Designing a nanobody against an ArsR family regulator

The target was an ArsR family transcriptional regulator from Haloplanus litoreus: MTRPRRPLGRALDAVGDPLRRRVLLALLEHGPDAASGVDAEAVAPSTADPDQLTTSLVHVHLPKLSDLGYVRWDRETTYVRRGPAFSEVAPLVRLLHDHRTDLPYAWP

The starting nanobody, numbered sequentially rather than by an antibody scheme, was: QVQLVESGGGLVQPRGSLRLSCAASGFTIRIYSMSWYRQAPGKEREMVSTIDGLGDSTNYSDSVKGRFTISRDNAKNTVYLHMNSLKPEDTAVYYCNAVGGKRTPWGQGTQVTVSS

Structure prediction before any mutation:
Amino acid sequence: MTRPRRPLGRALDAVGDPLRRRVLLALLEHGPDAASGVDAEAVAPSTADPDQLTTSLVHVHLPKLSDLGYVRWDRETTYVRRGPAFSEVAPLVRLLHDHRTDLPYAWP
Amino acid sequence: QVQLVESGGGLVQPRGSLRLSCAASGFTIRIYSMSWYRQAPGKEREMVSTIDGLGDSTNYSDSVKGRFTISRDNAKNTVYLHMNSLKPEDTAVYYCNAVGGKRTPWGQGTQVTVSS
């Protein structure tokens, strides 16, 4: 059993990984009314190893985002939609994206 | 109807330049990484260059690095491949498509021929 965290702590944890940031940013940019959702593999960096990418998405990142309520995920695919708690993390993703040119690091 | 249309190919002399265009319709390229591929006669289609959808990174195969430049214009829903210092080995049909996941149907491609 994990300890409950404050909403900011949960959101910061979610954006701590590049793949999770890419998934969340893609969902933000795709919009709330998109019927189709987003293929999480399609938003990966161009240098990602396809087999390692699929393994990490399916076994680590998408389950984590789904457990936080940030995404809804069909486990037979890498296809994702905004989850019921997406509004908790969306402002953080938007803030970082809007100020990305101020960051000393690559974004997302 | 989801469609990708490649254009800008042609016959060019060695060390020449071309700019290829890939216009997408029926979906937006905004969030997707997009790649150029090429297929020479009797060979399998190979990746040439990729441009990130969400970040600022580009990637190139070793055979084209330093000579080709990929770019995108999200407002025009179009990806470009600027090809410089062309060699006969670059002769192929060039295609674009989305990277990963489900891909759009392949377009007709655009023929690039570099004379010897």

All structures and binding effects described here were computed, and none of them is an experimental result.

1. The first candidate carried S33N, in the binder's CDR1, and came out ahead of the starting design in the prediction. Ser33 had hydrogen-bonded to the backbone of target Ala44. Asn33 kept that bond, rested against target Ser46 and added a backbone-to-backbone hydrogen bond with target Ala42. Its longer, amide-tipped side chain probably suited this stretch of exposed backbone. This candidate became the incumbent, the design on which the next mutation was made.

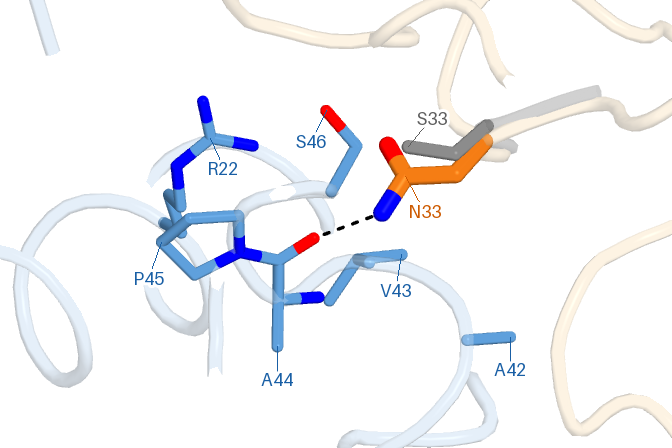
S33N is shown with the old side chain in gray, the new one in orange, and target Arg22, Ala42, Val43, Ala44, Pro45 and Ser46 in blue. The close-ups each come from a single predicted structure, whose polar contacts are dashed; some don't hold up in repeat predictions, and the text doesn't count them.

2. V99P, in CDR3, was predicted to be beneficial and was kept. Valine and proline alike only grazed target Ala42. The gain appeared in CDR1, where binder Tyr32 now lay against target Asp39 and hydrogen-bonded to its backbone. Proline restricts the chain, so it may have acted indirectly, by shaping CDR3 and the loop beside it.

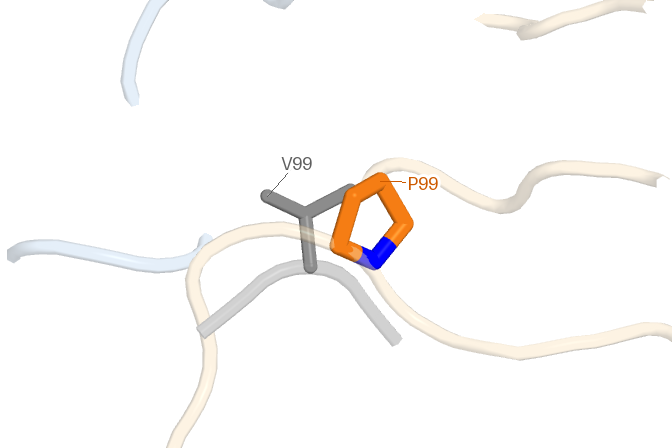
V99P is shown with no target residue near enough to be drawn.

3. N33V, back in CDR1, came out far behind the incumbent in the prediction. Valine made only glancing contact and lacked asparagine's hydrogen bond to target Ala44. Binder Tyr32 also lost its hold on target Asp39, and binder Asp52 its bond to the backbone of target Ser46. A new salt bridge from binder Asp56 to target Arg100 did not compensate. A branched, nonpolar side chain seemed to unsettle the surrounding polar network.

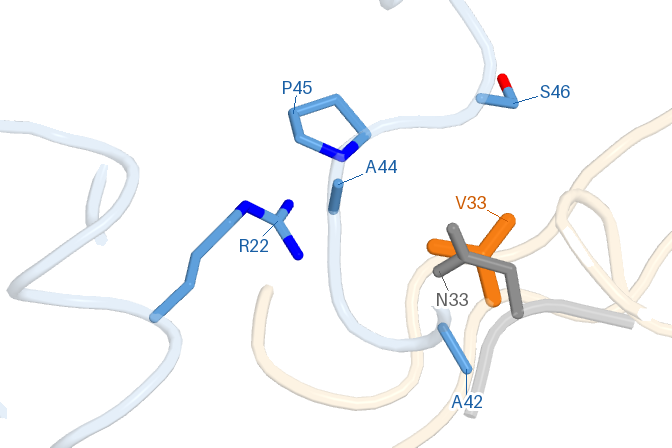
N33V is shown with target Arg22, Ala42, Ala44, Pro45 and Ser46.

4. N33S, which restored the original serine with Pro99 now in place, was expected to hurt. Serine made no firm contact with target Ala44 or Ser46. Binder Asp52 lost its hydrogen bonds to target Ser46, and binder Tyr32 no longer leaned on target Asp39. Polarity alone was apparently not enough without the reach of the amide, and Asn33 stayed.

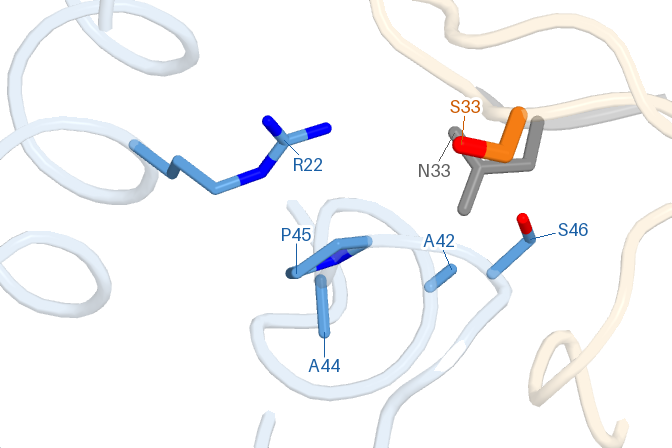
N33S appears beside target Arg22, Ala42, Ala44, Pro45 and Ser46.

5. At the neighboring CDR1 position, Y32T was predicted to be strongly deleterious. Tyr32 had covered target Asp39, Ala42 and Val43 while hydrogen-bonding to the Asp39 backbone, whereas threonine merely brushed Ala42. Binder Ile31 also lost touch with target Val43, although binder Leu54 picked up target Pro108. Threonine has a hydroxyl too, but was presumably too short to stand in for the ring.

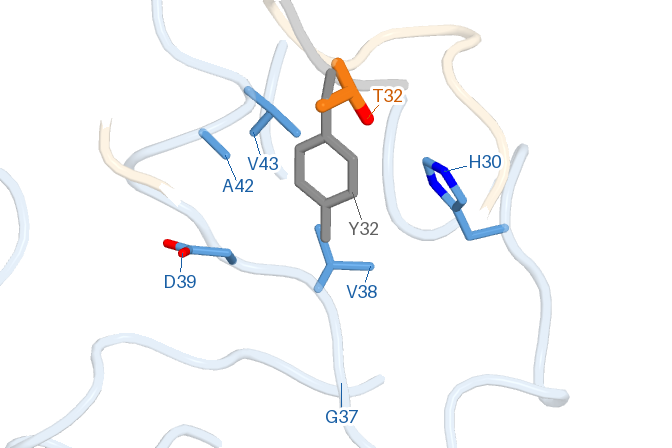
Y32T is shown among target His30, Gly37, Val38, Asp39, Ala42 and Val43.

6. L54D, in CDR2, fell far behind in the prediction. Leu54 had nestled against Arg22, Leu25 and Ala26 on a target helix. With aspartate, the binder could not be placed reliably, so there were no new contacts to interpret. The likely problem was the cost of burying a charge against a largely nonpolar patch, even with an arginine nearby.

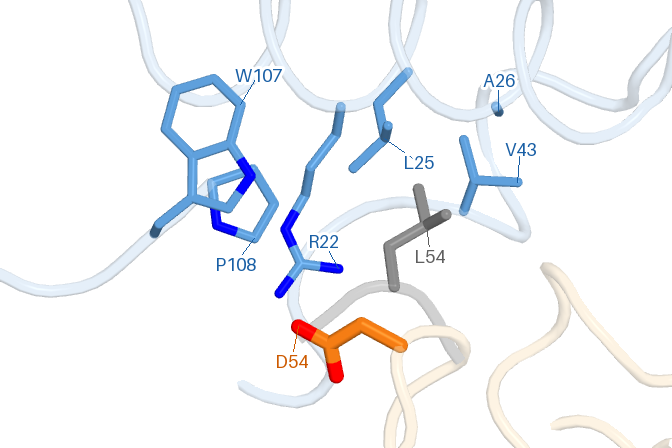
L54D is laid onto the earlier design's pose, with target Arg22, Leu25, Ala26, Val43, Trp107 and Pro108.

7. The next candidate, Y32E in CDR1, was expected to hurt badly. It yielded no trustworthy arrangement of the complex. Glutamate removed the ring that had lain across target Asp39, Ala42 and Val43, and would have brought a negative charge close to Asp39. Lost packing and repulsion may both have contributed.

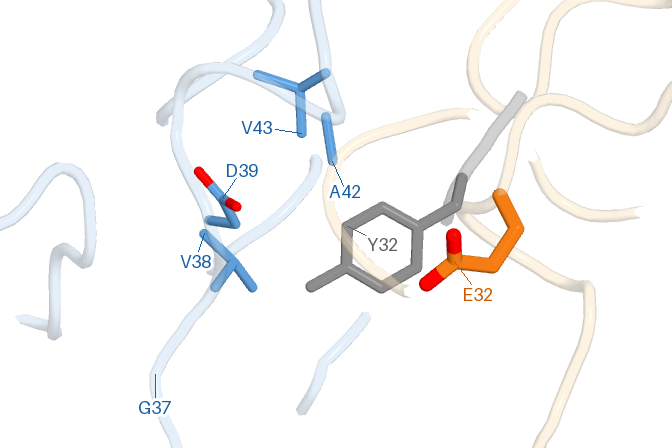
Y32E is shown with target Gly37, Val38, Asp39, Ala42 and Val43.

8. Y32F, at the same position, was predicted to be deleterious, though less so than threonine or glutamate. Phenylalanine still sat on target Ala42 and Val43, but both the packing and the hydrogen bond at target Asp39 disappeared. Binder Asn33 lost contact with target Ser46, while binder Arg30 gained a bond to the backbone of target Glu29. Since only the hydroxyl had been removed, the comparison suggested that ring and hydroxyl each did useful work. Tyr32 was retained.

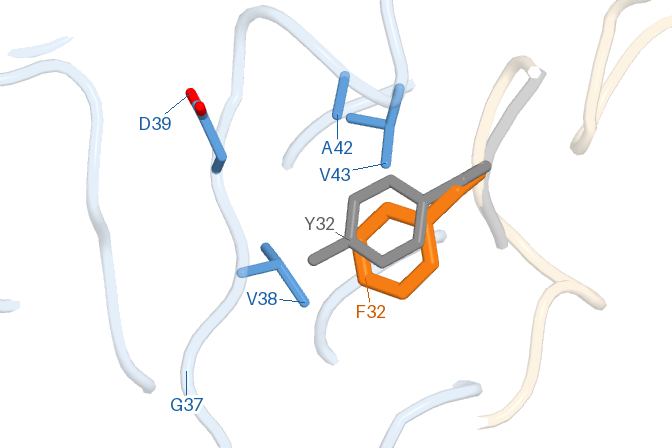
Y32F appears beside target Gly37, Val38, Asp39, Ala42 and Val43.

9. With G55W, in CDR2, the candidate came out far behind in the prediction. Gly55 had been at the fringe of target Arg22, Trp107 and Pro108, and the tryptophan version gave no dependable binding geometry. The bulky indole may simply not have fitted beside the target's C-terminal end.

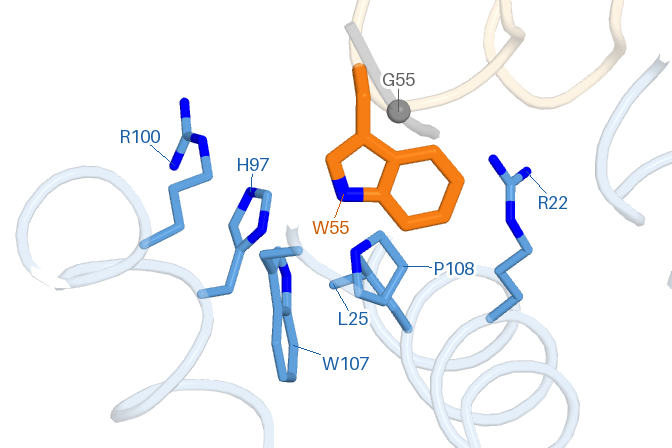
G55W is shown among target Arg22, Leu25, His97, Arg100, Trp107 and Pro108.

10. R30L in CDR1 and L54Q in CDR2 were made together, and the pair was expected to hurt. Leu30 lay against target Glu29 but could not form arginine's salt bridge. Gln54 kept contact with target Arg22 and reached Pro108, but gave up Leu25 and Ala26. Elsewhere, binder Ile31 traded target Val38 for Leu25. Either the lost charge pair or the more polar residue at position 54 could have been responsible, and this candidate did not separate them. Neither mutation was kept.

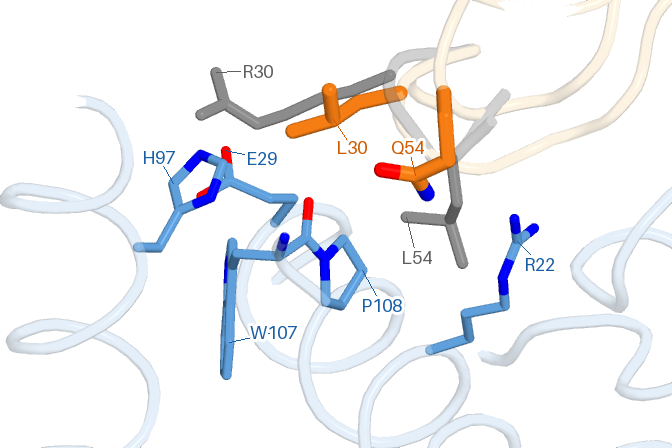
R30L and L54Q are shown with the old binder laid onto the new pose, near target Arg22, Glu29, His97, Trp107 and Pro108.

11. R30Q alone was predicted to be neutral, and the incumbent stood. Glutamine only skimmed target Glu29, so the salt bridge was gone. Binder Arg103 gained a hydrogen bond to the backbone of target Gly37, while binder Asp52 lost one to target Ser46. The bridge thus looked dispensable, which cast some suspicion on L54Q in the previous pair, although leucine at position 30 had not been tested by itself.

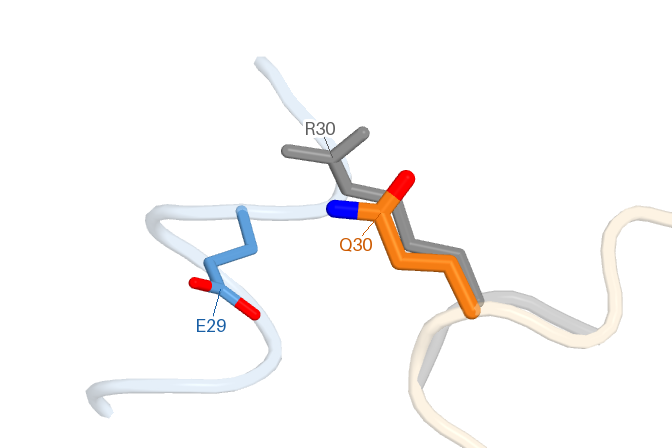
R30Q is shown with target Glu29.

12. I31V, in CDR1, came out ahead in the prediction and gave a new incumbent. Ile31 had touched target Ala26, Val38 and Val43, and valine retained only Ala26. Next door, however, binder Tyr32 gained a further hydrogen bond to target Asp39. Trimming a carbon may have let the tyrosine settle better, outweighing the packing that was given up.

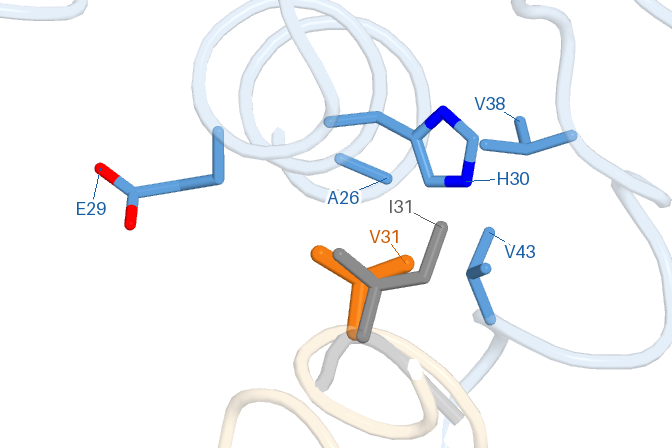
I31V appears among target Ala26, Glu29, His30, Val38 and Val43.

13. L54I, in CDR2, came out about level with the incumbent in the prediction. Isoleucine held on to target Arg22 and Leu25 and exchanged Ala26 for Pro108, while the salt bridge between binder Arg30 and target Glu29 dropped out. Set beside aspartate and glutamine, this suggested that hydrophobic bulk mattered more here than exact branching. Leu54 stayed.

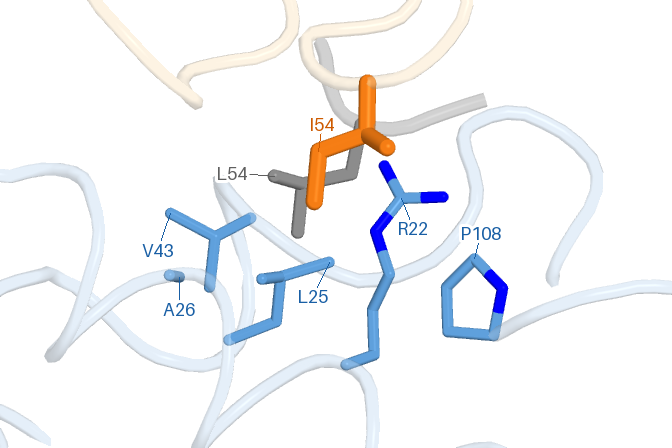
L54I is shown with target Arg22, Leu25, Ala26, Val43 and Pro108.

14. Y32V, in CDR1, was predicted to be highly deleterious. By now Tyr32 lay against target Val38, Asp39 and Ala42 and hydrogen-bonded to both the backbone and the side chain of Asp39. Valine left only a faint contact with Ala42, and binder Asn33 came away from target Ser46. A small hydrophobic residue apparently replaced neither the ring's surface nor the hydroxyl's bonding.

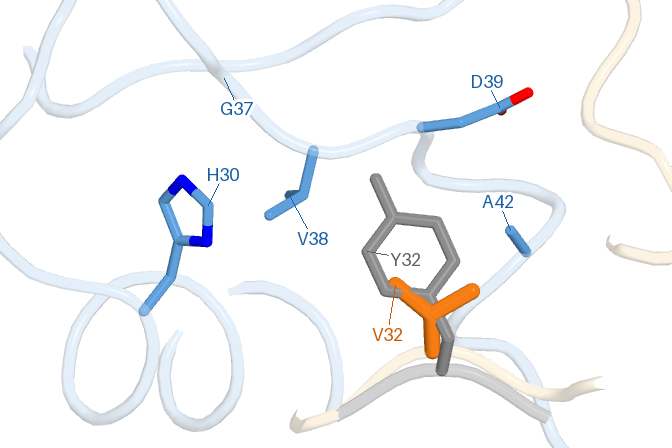
Y32V appears beside target His30, Gly37, Val38, Asp39 and Ala42.

15. G55V in CDR2 and T104I in CDR3 were made together, and the pair was expected to help. Both joined the incumbent. Where glycine had lightly touched target Arg22, Val55 also brushed Trp107 and Pro108. Ile104 just reached target Asp39, whereas threonine had made no lasting contact. These marginal contacts did not explain the gain, and neither mutation could be credited alone. Position 55 did, however, accept a modest side chain in this setting.

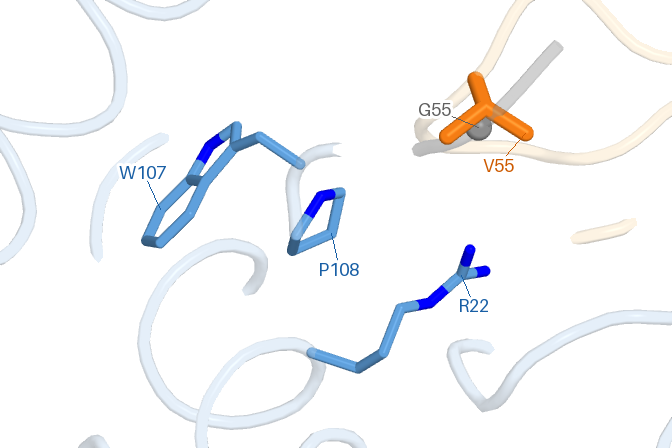
G55V is shown with target Arg22, Trp107 and Pro108.

16. V31P, in CDR1, came out behind in the prediction and was dropped. In the current incumbent, Val31 rested on target Ala26, Glu29 and His30. Proline kept Ala26 and found Val43 but left Glu29 and His30, and binder Thr28 also parted from target His30. Its constrained backbone may have drawn CDR1 away from that end of the helix.

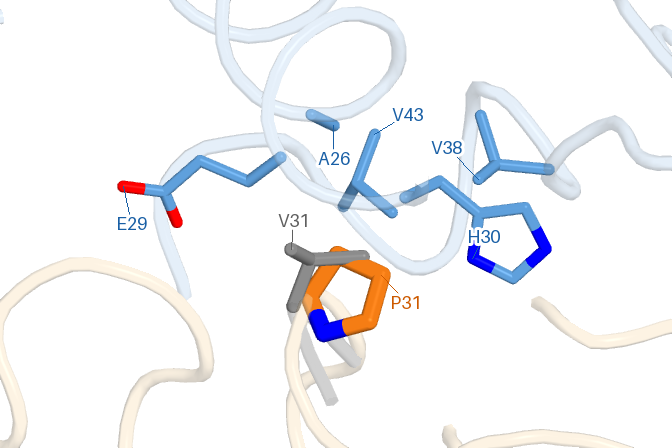
V31P is shown among target Ala26, Glu29, His30, Val38 and Val43.

17. D52T, in CDR2, was predicted to be deleterious. Asp52 had formed a salt bridge with target Arg22 and sat against target Ser46, hydrogen-bonding to its backbone and side chain. Threonine made no consistent contact at all. Binder Asn33 also lost target Ser46, and binder Leu54 exchanged target Arg22 for Glu29. The carboxylate seemed to tie the target's helix and loop to the binder in a way a neutral hydroxyl could not, and Asp52 was kept.

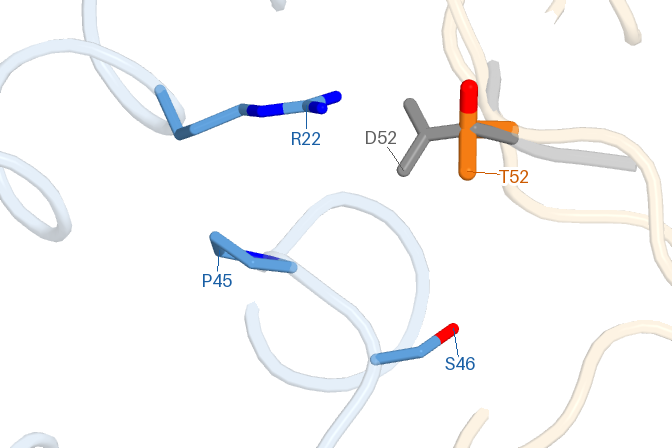
D52T appears with target Arg22, Pro45 and Ser46.

The best design overall carried I31V, S33N, G55V, V99P and T104I. It came out far ahead of the starting nanobody in the prediction, and its interface was modelled with confidence.

Its sequence was: QVQLVESGGGLVQPRGSLRLSCAASGFTIRVYNMSWYRQAPGKEREMVSTIDGLVDSTNYSDSVKGRFTISRDNAKNTVYLHMNSLKPEDTAVYYCNAPGGKRIPWGQGTQVTVSS

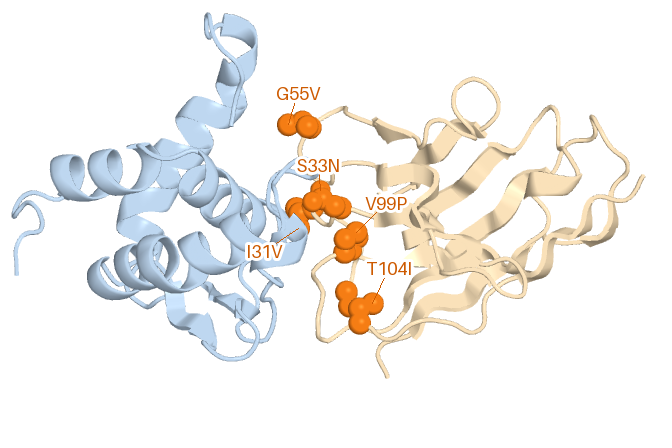
The whole final complex is shown with the target in pale blue, the binder in pale orange, and the side chains that differ from the start as orange spheres.

So what did this target want from a binder? The predictions favored an interface carried by binder positions 32, 33, 52 and 54. Position 32 called for tyrosine, with a ring to cover target Val38, Ala42 and Val43 and a hydroxyl to reach Asp39. Position 33 did best with asparagine, facing the target backbone at Ala42 and Ala44. Position 52 favored aspartate, linking target Arg22 and Ser46, and position 54 favored leucine or isoleucine against target Arg22 and Leu25.

Around that core, the predictions preferred valine at binder position 31, proline at 99, and Val55 with Ile104 as a pair, while the salt bridge from binder Arg30 appeared optional. In the final model, binder Lys102 paired with target Glu41 and touched Thr77, and binder Arg103 lay on target Tyr79, but no mutation tested their importance.

The predictions argued against replacing binder Tyr32, above all with a nonaromatic residue, and against serine or valine at 33, threonine at 52, a negative charge at 54, tryptophan at 55 and proline at 31. They also favored judging a mutation together with its neighbors, because its computed effect often appeared in the contacts of another residue.